# A nanobody against a Halobacteriovorax AIG2-like protein

The target was the gamma-glutamylcyclotransferase AIG2-like domain-containing protein from Halobacteriovorax.

Target sequence: MKIFVFGSLLSQDVLNIVLGENHIRLDKLPIKEISNFQAYYVENEDYPMLVEKEYEVLSGKVITIDNKEHLDRLTHYEGEENPLKIISADDSLYAFLADSTLTPSPKKWDLNNWLQSPAYKDFLERVKKFMSQIELGLDNW

Starting nanobody, numbered sequentially along the chain: QVQLQESGGGLVQPGGSLRLSCAASGTKFSSNLLGWYRQAPGKERELVASIDGRDYTVYAESVEGRFTISRDNVKNTLYLQMNSLKPEDTAMYYCRDEVSFSWGQGTQVTVSS

All structures here were computed rather than measured, so every effect on binding is a prediction.

## The strand and helix contacts

The first candidate carried Leu33Ile in CDR1 and Tyr56Thr in CDR2. Leu33 had rested against target Leu84, Lys85 and Tyr94, while Tyr56 lay on target Lys85 and hydrogen-bonded to target Glu52. The pair was predicted to destabilize the complex greatly, and no reliable binding mode emerged. Threonine may have been too short to replace the ring. The starting design remained the incumbent, the best design so far.

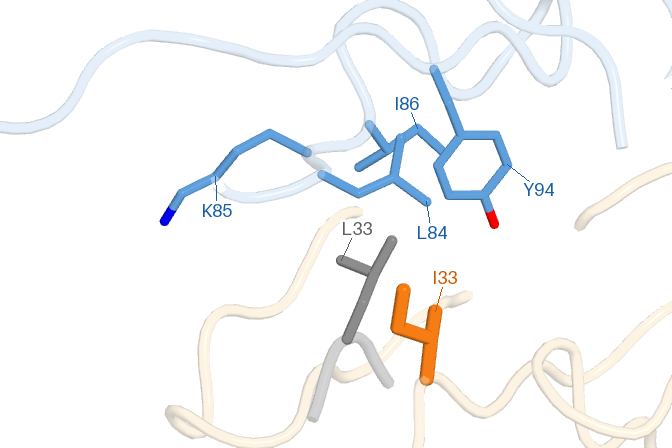
Leu33Ile beside target Leu84, Lys85, Ile86 and Tyr94, with the old side chain in gray, the new in orange and target residues in blue. Each close-up shows one of several predicted models, with close polar atoms joined by dashes; the text counts only contacts that most of the models share.

Next came Arg96Ser and Val99Ile in CDR3. Arg96 had only grazed target Tyr94, and Val99 the target's helical Lys68 and Leu71. The candidate scored far below the incumbent and could not be placed with confidence. Such faint original contacts did not explain the loss.

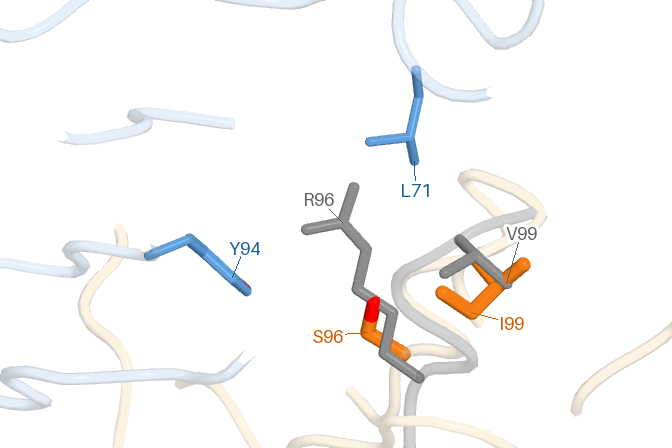
Val99Ile and Arg96Ser with target Leu71 and Tyr94.

Ser50Asn altered a CDR2 residue lying against target Ile86. Its partner, Phe101Val, replaced a CDR3 ring nestled among target Met1, Ile65, Asp66, Asn67, Lys68 and Leu71. Together they were expected to reduce affinity sharply, and the binder's position became uncertain. Valine probably could not fill the ring's space, although the asparagine may also have contributed.

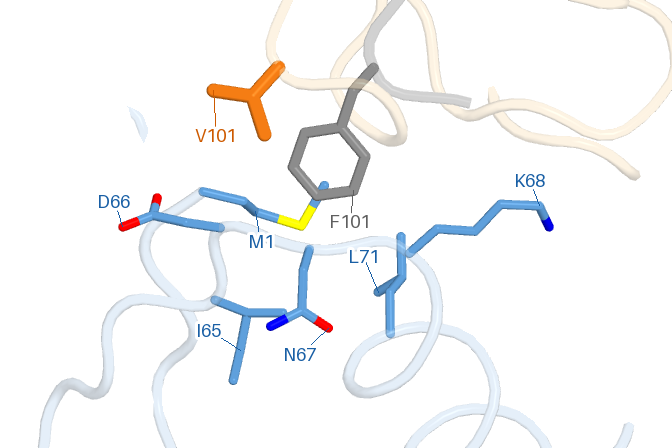
Phe101Val among target Met1, Ile65, Asp66, Asn67, Lys68 and Leu71.

Arg96Ser was then paired with Glu98Arg, also in CDR3. While Arg96 merely brushed target Tyr94, Glu98 had hydrogen-bonded to it and packed against both it and target Ile86. This candidate scored far below the incumbent, with no dependable placement. A longer side chain of opposite charge may have fitted poorly, but Arg96Ser, common to two setbacks, was equally suspect.

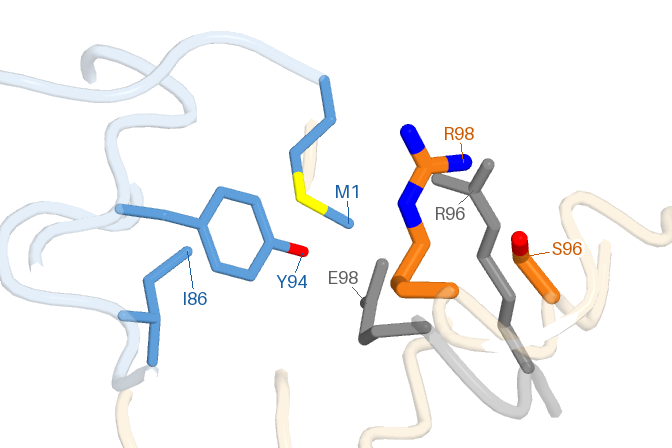
Glu98Arg and Arg96Ser with target Met1, Ile86 and Tyr94.

Another candidate joined Leu33Ile, at the contact with target Leu84, Lys85 and Tyr94, to Val99Ser, at the fringe of target Lys68 and Leu71. It was predicted to destabilize the complex. No trustworthy arrangement was found, so any cost of removing nonpolar surface near Leu71 remained conjecture.

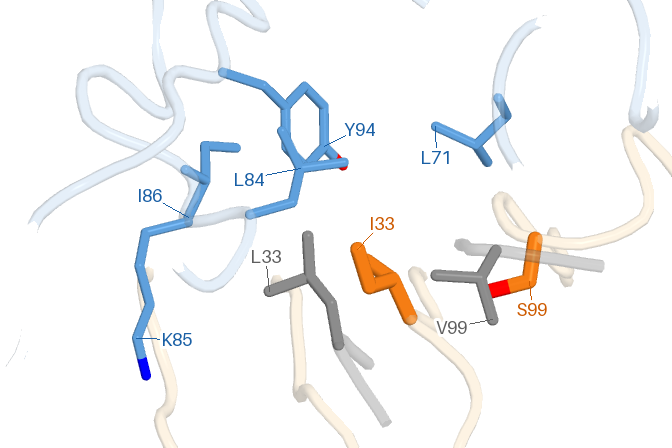
Leu33Ile and Val99Ser with target Leu71, Leu84, Lys85, Ile86 and Tyr94.

Leu33Met put a more flexible side chain at the same strand contact, while Arg54Tyr replaced a CDR2 arginine that had formed a salt bridge with target Asp99. Affinity was expected to fall steeply, and the docking was again unreliable. Either new side chain might have been awkward to accommodate. The starting design was kept.

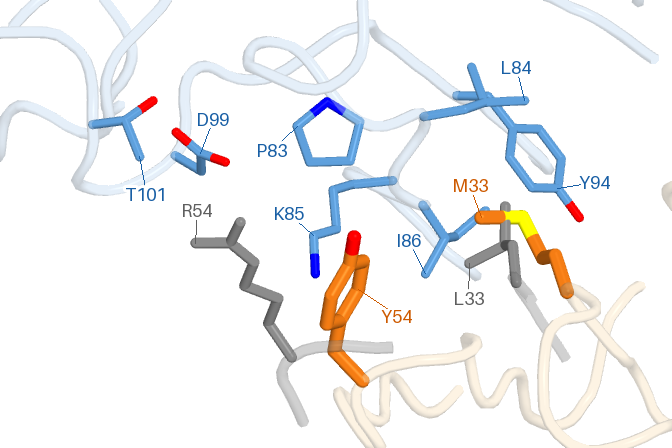
Leu33Met and Arg54Tyr near target Leu84, Lys85, Tyr94 and Asp99.

## CDR2 and the nearby CDR3 rim

Tyr59Phe removed a hydroxyl from a CDR2 residue that just reached target Ala89. It came with Ser100Asn, at a CDR3 position lacking any steady target contact. The candidate scored above the incumbent and replaced it. Phe59 still skimmed Ala89, Asn100 lightly touched target Lys68, and binder Val58 lost contact with target Ser88. Asparagine's longer reach may have helped, but these small changes did not clearly explain the gain.

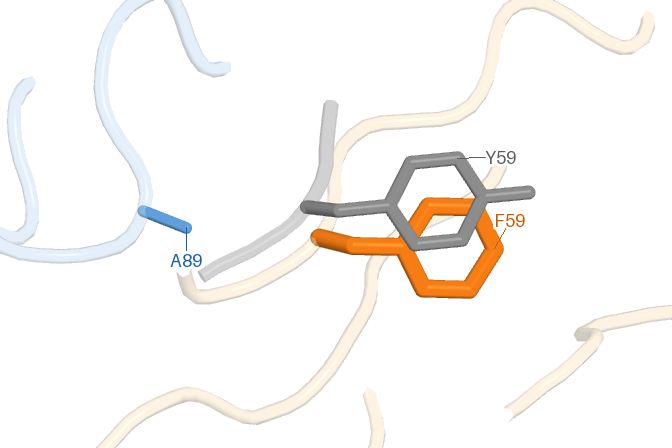
Tyr59Phe beside target Ala89.

On this background, Tyr56Thr was combined with Val99Thr. Tyr56 had retained its hydrogen bond to target Glu52 and its packing on Lys85, and Val99 now rested on target Leu71. A large destabilization of the complex was predicted, with no credible binding mode. Shortening residue 56 was again a plausible cause.

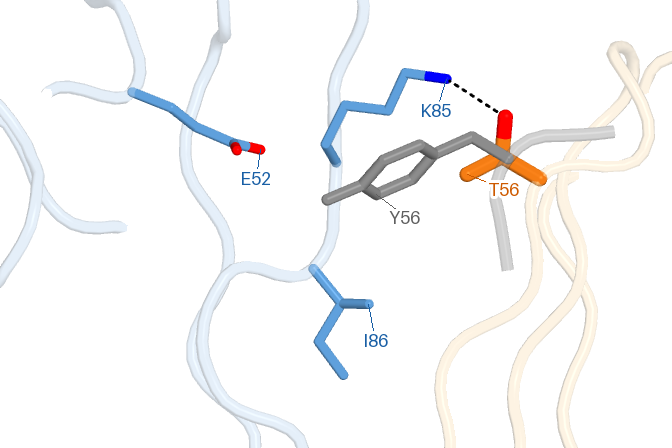
Tyr56Thr near target Glu52, Lys85 and Ile86.

Arg54Gly and Tyr56Ser trimmed two CDR2 side chains, the arginine paired with target Asp99 and the tyrosine spanning target Glu52 and Lys85. The result scored far below the incumbent. Gly54 made no lasting contact, and Ser56 scarcely reached Lys85. Losing both side chains probably left this loop too little surface against the target.

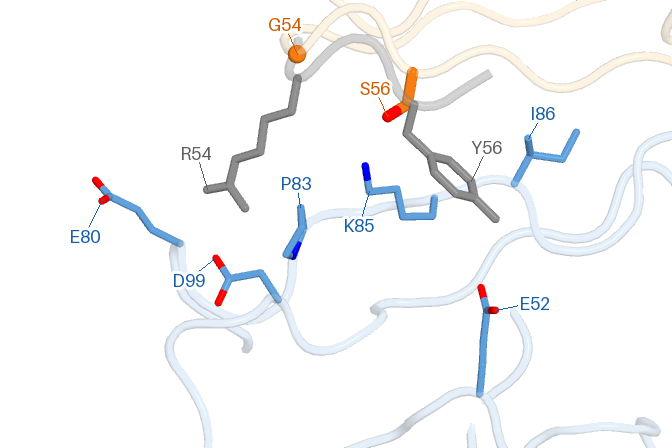
Tyr56Ser and Arg54Gly near target Glu52, Lys85, Ile86 and Asp99.

Arg54Gly, removing the same salt bridge, was also tried with Val58Ala, which shortened a CDR2 residue packed against target Ile86 and Ala89. This pair was expected to enhance affinity, and both mutations were carried forward. Gly54 had no steady partner, and Ala58 retained only Ile86. Binder Tyr56 lost its contacts with target Glu52 and Lys85, and framework Tyr37 its hydrogen bond to target Tyr94.

These losses did not account for the gain, though smaller residues may have let the loop settle differently. The comparison suggested that the Asp99 salt bridge was dispensable and that Tyr56Ser had been the likelier liability in the preceding candidate.

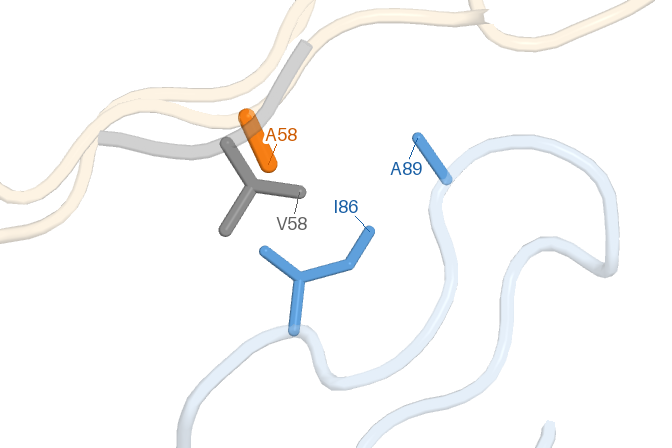
Val58Ala beside target Ile86 and Ala89.

## Around target Lys85 and Leu71

Asp52Gln neutralized the CDR2 residue that formed a salt bridge with target Lys85. Alongside it, Phe101Tyr added a hydroxyl to the ring lying against target Ile65, Asp66, Asn67, Lys68 and Leu71. The candidate was predicted to destabilize the complex severely and had no convincing placement. The lost charge pair, a crowded hydroxyl or both could have been responsible.

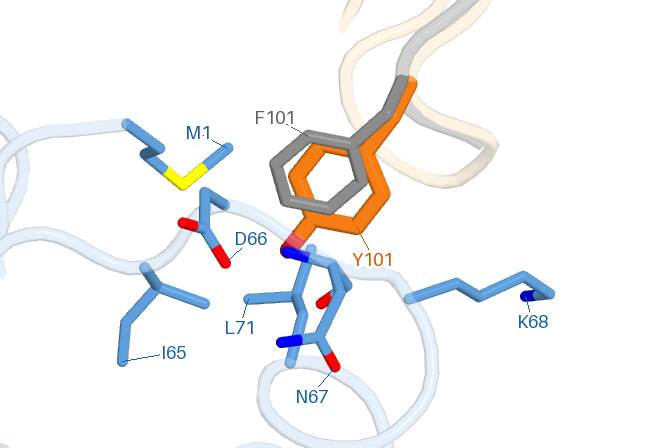
Phe101Tyr, laid onto the earlier design's pose, among target Met1, Ile65, Asp66, Asn67, Lys68 and Leu71.

Leu33Ile and Val99Thr were then brought together. Leu33 had been touching target Leu84 and Tyr94, and Val99 target Leu71. This candidate scored above the incumbent and succeeded it. Ile33 kept both partners, Thr99 lightly touched target Lys68 and Leu71, and binder Glu98 lost its hydrogen bond to Tyr94. The contacts offered no clear reason for the improvement. Both mutations had appeared in unfavorable candidates, so their effects seemed to depend on the accompanying changes.

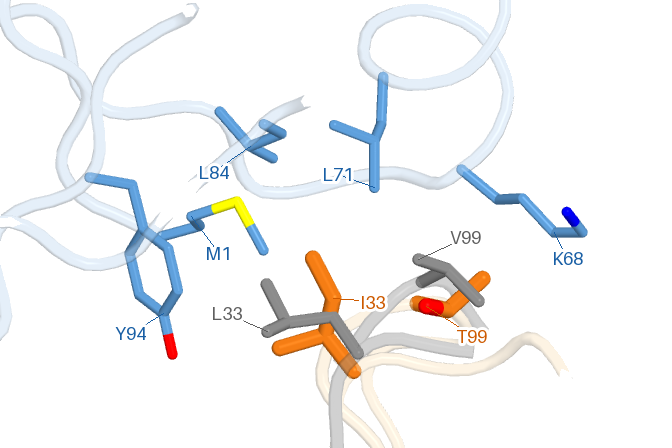
Leu33Ile and Val99Thr with target Met1, Lys68, Leu71, Leu84 and Tyr94.

Asp52Gln, again at the salt bridge to target Lys85, was paired with Ala58Tyr, where alanine had sat against target Ile86. The combination was expected to reduce affinity greatly, and its binding mode was unresolved. Glutamine could not supply the charge, and tyrosine may have been too bulky for a site that suited alanine.

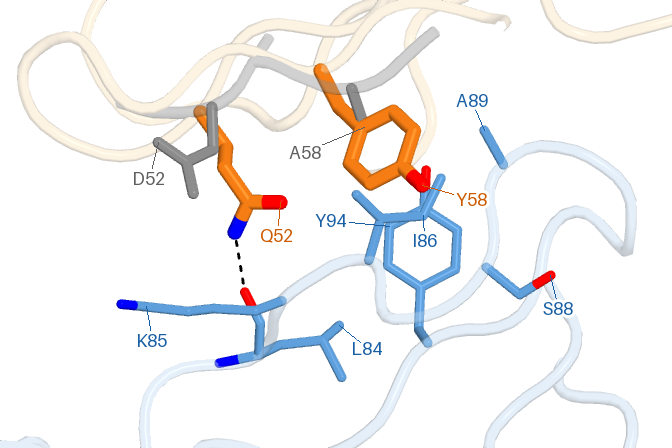
Ala58Tyr and Asp52Gln near target Lys85, Ile86, Ser88 and Ala89.

Asp52Ser and Tyr56Lys changed the partner of target Lys85 and a ring that by now rested on target Ile86. The candidate scored about level with the incumbent, which was retained. Ser52 packed on Lys85 and Ile86 and hydrogen-bonded to the Ile86 backbone. Lys56 formed a salt bridge with target Glu52 and lay along target Lys85, Ile86 and Leu97.

Elsewhere, binder Ile33 reached target Met1, binder Ser50 hydrogen-bonded to target Tyr94, and binder Gly53 made a backbone-to-backbone hydrogen bond with target Leu84. This network apparently offset the lost salt bridge without surpassing it.

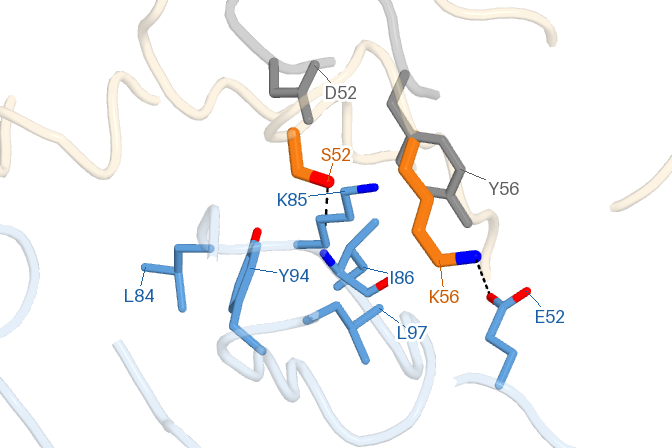
Tyr56Lys and Asp52Ser with target Glu52, Leu84, Lys85, Ile86, Tyr94 and Leu97.

Asp52Thr and Tyr56Phe altered the same contacts with target Lys85 and Ile86. They were predicted to destabilize the complex and were not adopted. Both new residues packed on Lys85 and Ile86, and binder Ser50 gained a hydrogen bond to target Tyr94, but Asn100 left target Lys68. With no replacement charge pair, the added packing seemed insufficient.

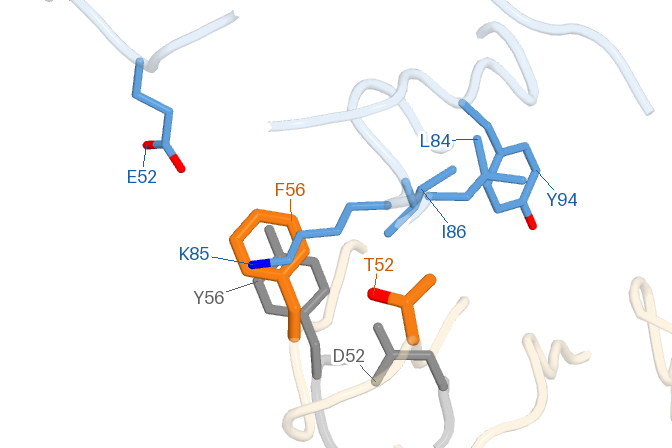
Asp52Thr and Tyr56Phe with target Glu52, Leu84, Lys85, Ile86 and Tyr94.

## The interface as a whole

The best design carried Leu33Ile, Arg54Gly, Val58Ala, Tyr59Phe, Val99Thr and Ser100Asn. It scored far above the start, and its interface was predicted with confidence.

Final sequence: QVQLQESGGGLVQPGGSLRLSCAASGTKFSSNILGWYRQAPGKERELVASIDGGDYTAFAESVEGRFTISRDNVKNTLYLQMNSLKPEDTAMYYCRDETNFSWGQGTQVTVSS

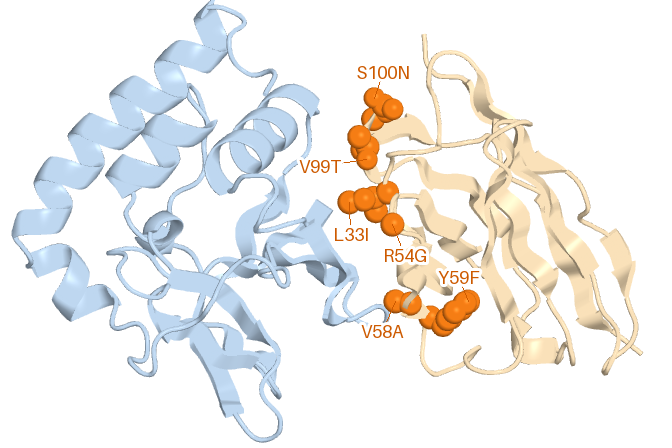
The final complex, with the target in pale blue, the binder in pale orange and side chains differing from the start as orange spheres.

Because mutations came in pairs, no individual effect was isolated. On the target's strands, the predictions favored a branched nonpolar residue at binder position 33 against Leu84 and Tyr94, and Asp52 opposite Lys85. Target Ile86 was best met by binder Tyr56 and a small Ala58. Serine at 52 with lysine at 56 offered a comparable alternative.

At the target's helix and adjoining loop, the predictions favored keeping binder Phe101 against Ile65 through Lys68 and Leu71, with Asn100 beside Lys68. Binder Glu98 rested on target Met1. In the framework, Leu47 covered target Ala89 and Ser92, and Glu61 made a backbone hydrogen bond with target Asp90 despite their like charges.

The modelled results argued against serine or threonine at binder position 56, glutamine at 52 and serine at 96. More tentatively, they disfavored tyrosine at 58, arginine at 98 and replacing Phe101 with valine or tyrosine.